The binder covers a largely acidic face of Immunity protein 22 from Bacilli, where a strand edge and the neighboring loops present carboxylates, exposed backbone and several aromatic rings. It is a 73-residue helical minibinder. The structures and binding effects described here are a prediction model's presumably sensible estimates, and none has been measured.

Target sequence: MADKNDVSLWLGNFSDKEALDKYVEVSYTEEGDSIPSQFEKDYKLGYYDRDLIERDWIPVKNKNIRELLEGFSYDEQLIPQFKNQETIYNSILLVYNYSYNKEEDKRISIVNQNYQINFVGVASYLDE

Starting binder: MTRQEASNAVKIRFMLKPLSRKMERFYPRAGSVDEFRETMRSEYALGSRRLALDGLALEEFEAALEEFIRRAQ

Folding the sequences together gives this model.
Amino acid sequence: MADKNDVSLWLGNFSDKEALDKYVEVSYTEEGDSIPSQFEKDYKLGYYDRDLIERDWIPVKNKNIRELLEGFSYDEQLIPQFKNQETIYNSILLVYNYSYNKEEDKRISIVNQNYQINFVGVASYLDE
Amino acid sequence: MTRQEASNAVKIRFMLKPLSRKMERFYPRAGSVDEFRETMRSEYALGSRRLALDGLALEEFEAALEEFIRRAQ
Repeated sequence: MADKNDVSLWLGNFSDKEALDKYVEVSYTEEGDSIPSQFEKDYKLGYYDRDLIERDWIPVKNKNIRELLEGFSYDEQLIPQFKNQETIYNSILLVYNYSYNKEEDKRISIVNQNYQINFVGVASYLDE
Repeated sequence: MTRQEASNAVKIRFMLKPLSRKMERFYPRAGSVDEFRETMRSEYALGSRRLALDGLALEEFEAALEEFIRRAQ
């Protein structure tokens, strides 16, 4: 699969951890059909592994990429591949084994009265 | 097995692999075994939070940690 070992990063601002959790939440009907998350709708995501999404909400906004990404899976490999940001963020969202750069109609920034989220970029990791 | 249980199992496995690699890198630099445990437990807590596991991986993590220490001594 072309997206293997790719990681796509979003950074954003949400009111609290529950708001971020709800943003990425996928639910299912009793028949087993998925109800897409707002994240999937916002970015018109293609296939990705819903089990390999990692996210966190922090109470003090930050623009330092090392501090934003520390503790995420493969963080030591990912941190050098991104730059410190111009804006401060409280929300971090990573989709592992997925390359958003391959989407034809890429949305970068979404801002509304409830949240802000920005696609930052794609990195790769070695699964050793 | 429920859908959530299967999903949690995938997340736990995905998180624990890089943590095991960190154990290899951190153990030689730690000033004591207790310091190493504290460091790795902090790393675990961050990973568990990031995947919203609510302590579901704790027993497996602690077993891996103590097995690593046993082998390294």

The binder's first helix runs from target Y28 and D51 toward D75 and E76, setting its F14 against target L52, S73, Y74 and Y96. The second helix meets the strand at target E54 to D56 and the loop around G71. Each round mutates the parent, the best design so far, and is judged against it.

Round 1 is K22G/L46M. Binder K22, in the first helix, forms a salt bridge with target D75, and L46, in the second, rests against target G71. Predicted affinity decreases sharply, and the model cannot place the variant reliably. Glycine removes a charge and tends to loosen a helix, while methionine is more flexible than leucine, so either could be responsible.

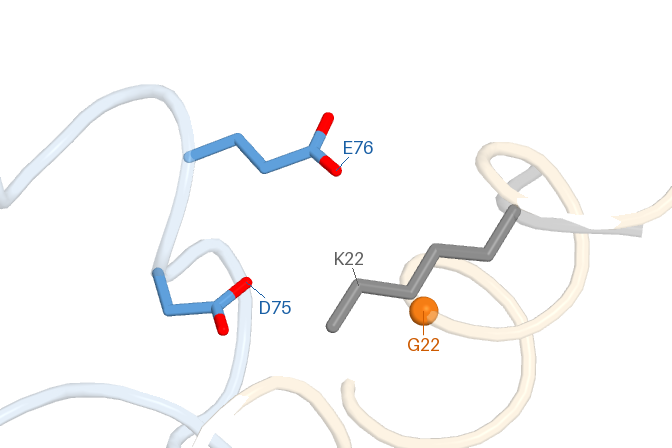
K22G on the parent's pose near target D75 and E76, with the old side chain in gray, the new residue in orange and the target's residues in blue. Throughout, dashed lines are the polar contacts of just the one model drawn; a bond that most other predictions lack is treated as absent in the text.

Round 2 tries R50L. Binder R50 makes a salt bridge with target D56, lies against G71 and F72, and hydrogen-bonds to the backbone of E70, while its own main chain pairs with that of R55. The calculation strongly disfavors the mutation and gives no trustworthy complex. Leucine could keep the main-chain bond, so the loss probably reflects the guanidinium group, which can serve a carboxylate and a backbone carbonyl together.

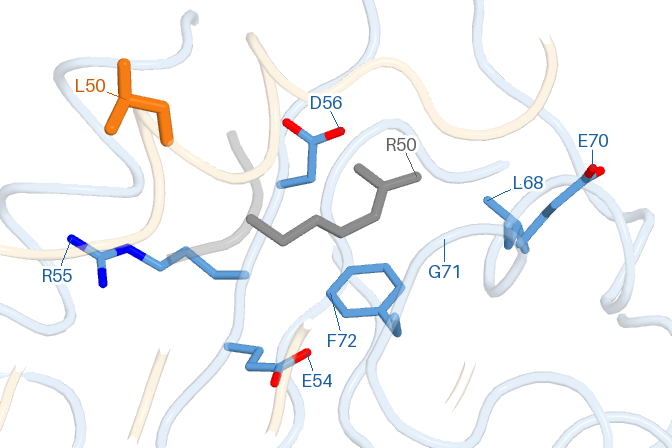
R50L laid onto the parent's pose, among target R55, D56, E70, G71 and F72.

In round 3, L46S alters the binder leucine that covers target G71. Predicted binding is much weaker, with no dependable docking. A glycine leaves the target's backbone open to a nonpolar neighbor, and serine is presumably too short and polar to fill that role.

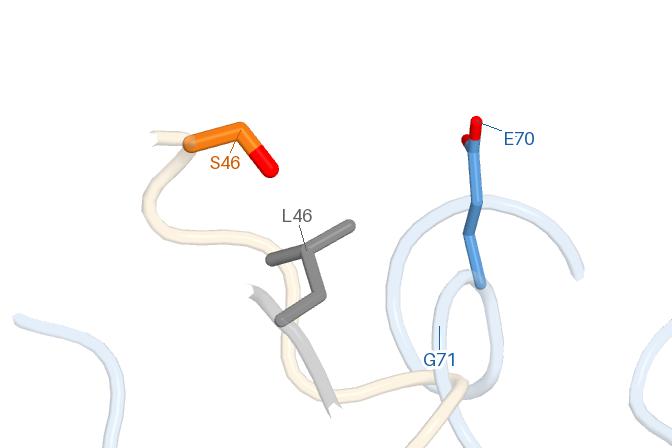
L46S on the parent's pose, beside target E70 and G71.

Round 4 brings R50I, again replacing the arginine that links target D56 to the E70 loop. This is computed to be highly unfavorable, and the binding mode becomes uncertain. Like leucine, isoleucine offers neither charge nor side-chain hydrogen bonds, suggesting that hydrophobic bulk is no substitute here.

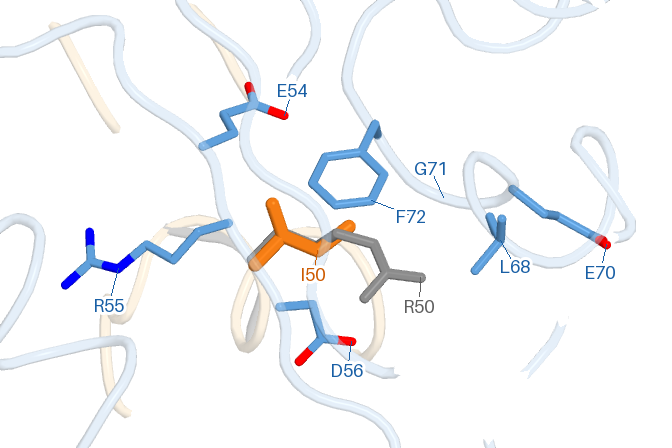
R50I on the parent's pose, with target D56, E70, G71 and F72.

Round 5 tests L51Y in the second helix, where the binder's leucine leans on target E54. The mutation is predicted to be very harmful, leaving no reliable arrangement to inspect. The longer, rigid ring may not fit the space beside the strand.

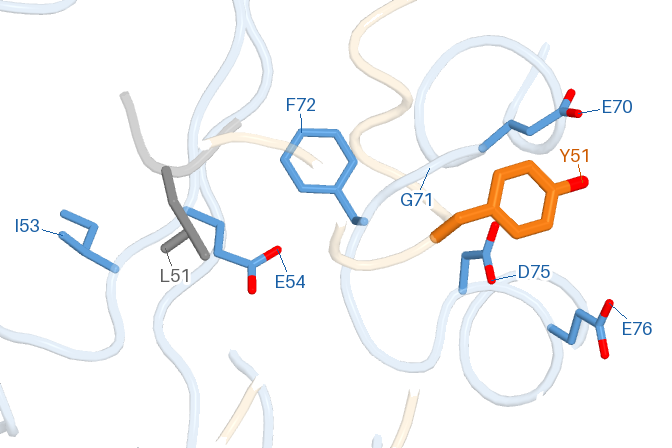
L51Y laid onto the parent's pose, near target I53, E54 and F72.

Round 6 moves to the first helix with S7N, at a serine that hydrogen-bonds to target D51. Predicted affinity decreases. The asparagine still touches D51, but the hydrogen bond is gone, and new contacts from binder L46 to target E70 and from binder R50 to the backbone of target L68 do not compensate. The short hydroxyl probably meets the carboxylate at a better distance than the longer amide can.

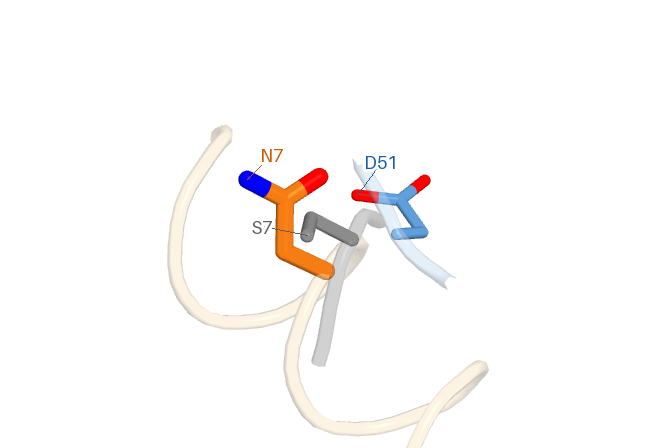
S7N beside target D51.

Round 7, E67R, reverses a charge in the binder's third helix, at a residue with no persistent target contact. Predicted binding is far weaker, and the model no longer settles on a complex. The contacts do not explain this, though the arginine might upset charge pairing within the binder. Evidently, adding positive charge is no guarantee of progress against an acidic target.

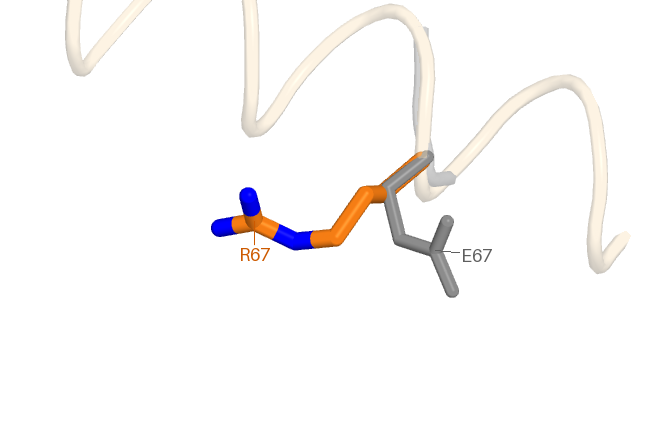
E67R on the parent's pose, with no target residue close enough to draw.

With L46T, round 8 returns to the binder leucine over target G71. The calculation again strongly disfavors the change, and placement is unreliable. Threonine has a methyl group that serine lacks, but it probably still falls short of the loop, and its β-branching suits a helix poorly.

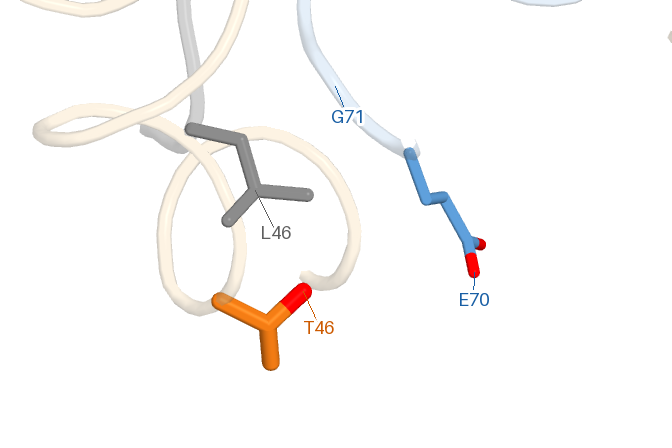
L46T on the parent's pose, next to target E70 and G71.

Round 9 introduces S42A in the second helix, where the serine has no lasting contact with the target. Predicted affinity increases, and S42A is carried forward in the new parent. The alanine makes no steady contact either, so the gain looks indirect. Alanine favors helix more than serine does and may stabilize the segment that presents binder L46 and R50.

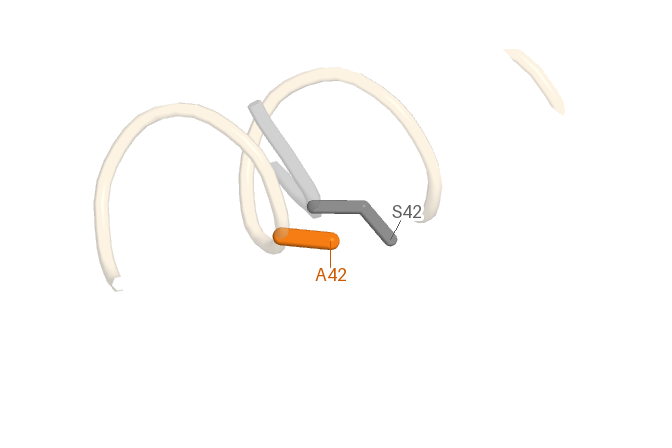
S42A, with no target residue within drawing range.

Round 10 applies R50A to this parent, whose arginine lies along target R55, D56, G71 and F72 and retains its salt bridge and hydrogen bonds. The result is computed to be very unfavorable, with no credible docked structure. Since a small, helix-friendly residue also fares badly, the likely problem in all three replacements is the loss of arginine's reach and polar tip.

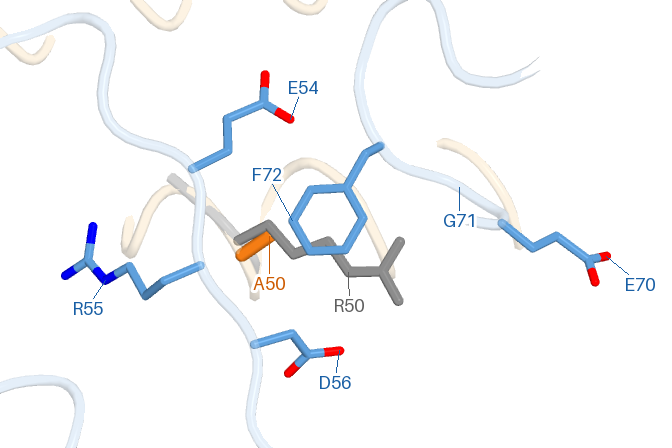
R50A laid onto the parent's pose, among target R55, D56, E70, G71 and F72.

Round 11 is P18L, at a proline in the first helix that sits against target S73 and Y74. Predicted binding weakens greatly, and the binder's position becomes uncertain. The helix approaches the target closely here, so leucine may be too large, although removing proline could also alter the helix's shape.

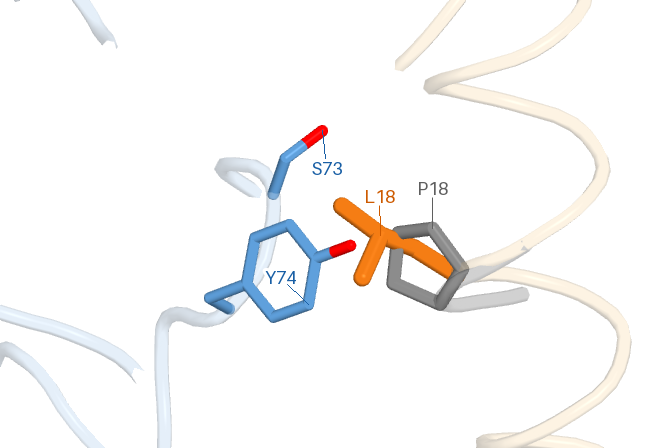
P18L on the parent's pose, facing target S73 and Y74.

In round 12, L46A trims the binder side chain contacting target G71 to a methyl. This is predicted to be severely harmful, and no well-defined complex emerges. Alanine is nonpolar and a good helix former, so the simplest reading across alanine, serine and threonine is that the position needs leucine's size.

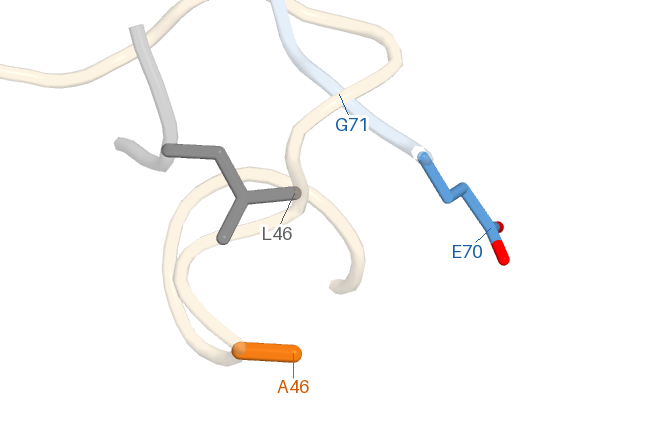
L46A on the parent's pose, beside target E70 and G71.

Round 13 makes A52G in the loop after the second helix, where the alanine only grazes target R55. The calculation favors it, and it joins S42A in the parent. Glycine remains just as marginal to R55. Elsewhere, binder E43 no longer sits close to the like-charged target D75, and binder R50 stops resting against target G71. A more permissive turn may let the helix settle with less repulsion, though the local contacts alone do not account for the gain.

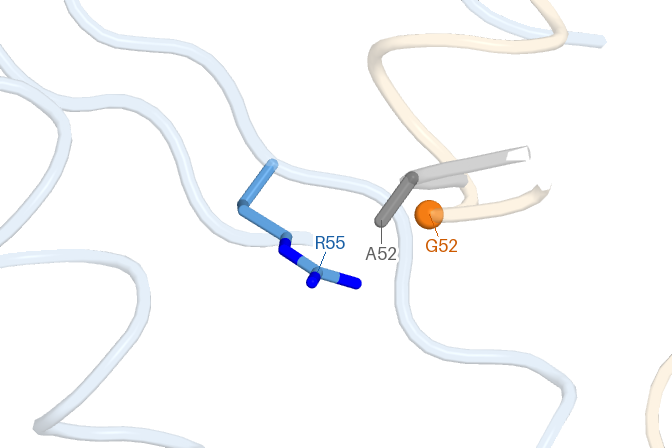
A52G near target R55.

Round 14 combines R3L/K17H, both in the first helix. Binder R3 lies against target Y28, while binder K17 contacts target D127 through a salt bridge and a hydrogen bond to its backbone. Predicted affinity falls steeply, and the docking cannot be trusted. Leucine gives up a possible cation–π interaction, and histidine is shorter than lysine and mostly neutral, but their effects cannot be separated.

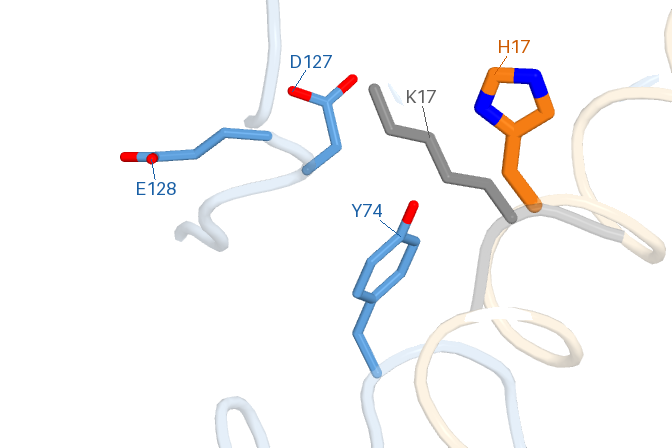
K17H laid onto the parent's pose, near target Y74, D127 and E128.

Round 15 pairs P18A/Y44K. The proline contacts target S73 and Y74, whereas Y44, in the binder's second helix, has no regular partner on the target. Predicted binding is stronger, and both mutations are kept. A18 preserves the contacts with S73 and Y74, and K44 stays clear of the interface. Binder R21 now rests on target Y74, and binder K22 trades its salt bridge with target D75 for a hydrogen bond to the backbone of G71. Alanine may regularize the helix while fitting where leucine apparently cannot, and lysine may add long-range attraction, but neither is tested alone.

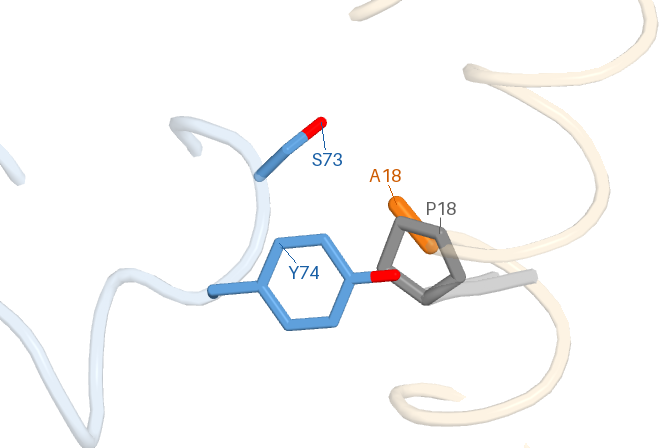
P18A against target S73 and Y74.

Round 16 tries R21K, at the first-helix arginine now lying on target Y74. The swap is predicted to be harmless but brings no gain, so the parent stands. Lysine only brushes target Y74 and E128, which suggests that close contact with the ring matters little as long as the positive charge remains.

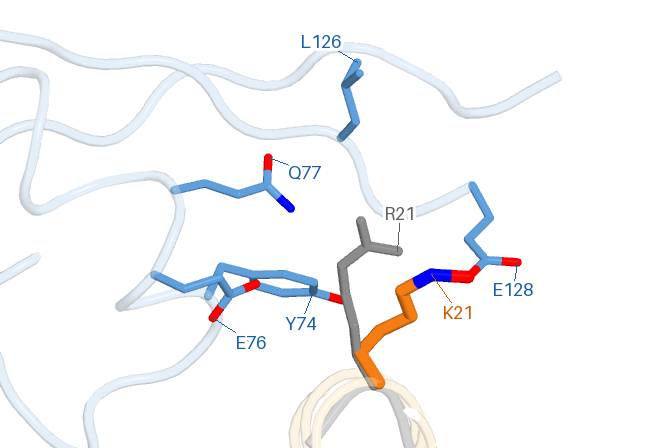
R21K with target Y74, E76 and E128 nearby.

Round 17 is G47S, at a second-helix glycine without a consistent target contact. Predicted affinity is essentially unchanged, and the parent is retained. Serine makes only glancing contact with target S73, so there seems to be room for a small side chain but little for it to do.

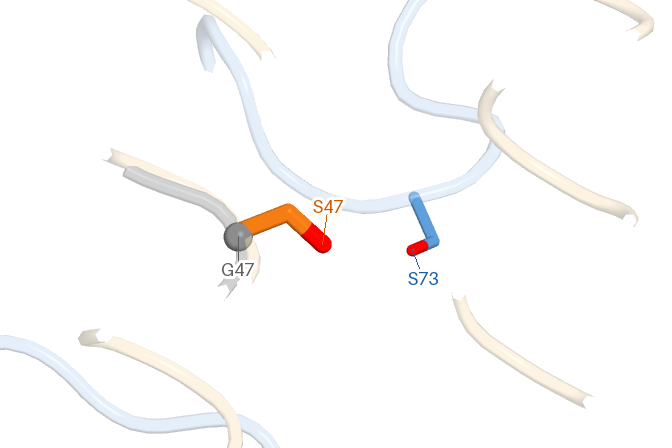
G47S near target S73.

The best design overall is the one from round 15, carrying P18A/S42A/Y44K/A52G. Its interface is modelled with confidence, and its predicted binding is much stronger than that of the starting binder.

Final binder: MTRQEASNAVKIRFMLKALSRKMERFYPRAGSVDEFRETMRAEKALGSRRLGLDGLALEEFEAALEEFIRRAQ

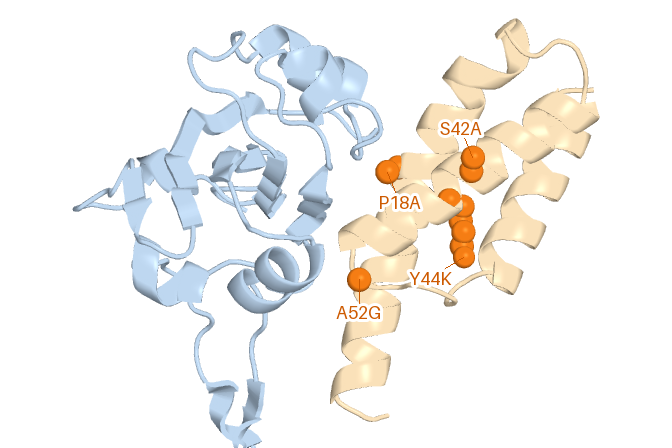
The final complex, with the target in pale blue, the binder in pale orange and the side chains that differ from the start as orange spheres.

For this target, the predictions favor an arginine at binder position 50, pairing with target D56 and hydrogen-bonding to the backbone of E70 and G71. They favor leucine at 46 over target G71, leucine at 51 against target E54, serine at 7 for target D51, and a small residue at 18 against target S73 and Y74. Binder F14 occupies the aromatic patch in the model, though it is never mutated. Basic residues complete the modelled interface, with binder R3 on target Y28, K17 pairing with target D127 and E128, and R25 with target D75 and E76, but their individual worth is untested.

The calculations argue against short side chains at 46, uncharged replacements at 50, extra bulk at 7, 18 or 51, and arginine at 67. The computed gains come from designs that keep the central contacts and adjust their support, with a helix-favoring alanine at 42, a flexible glycine at 52, and A18 together with K44.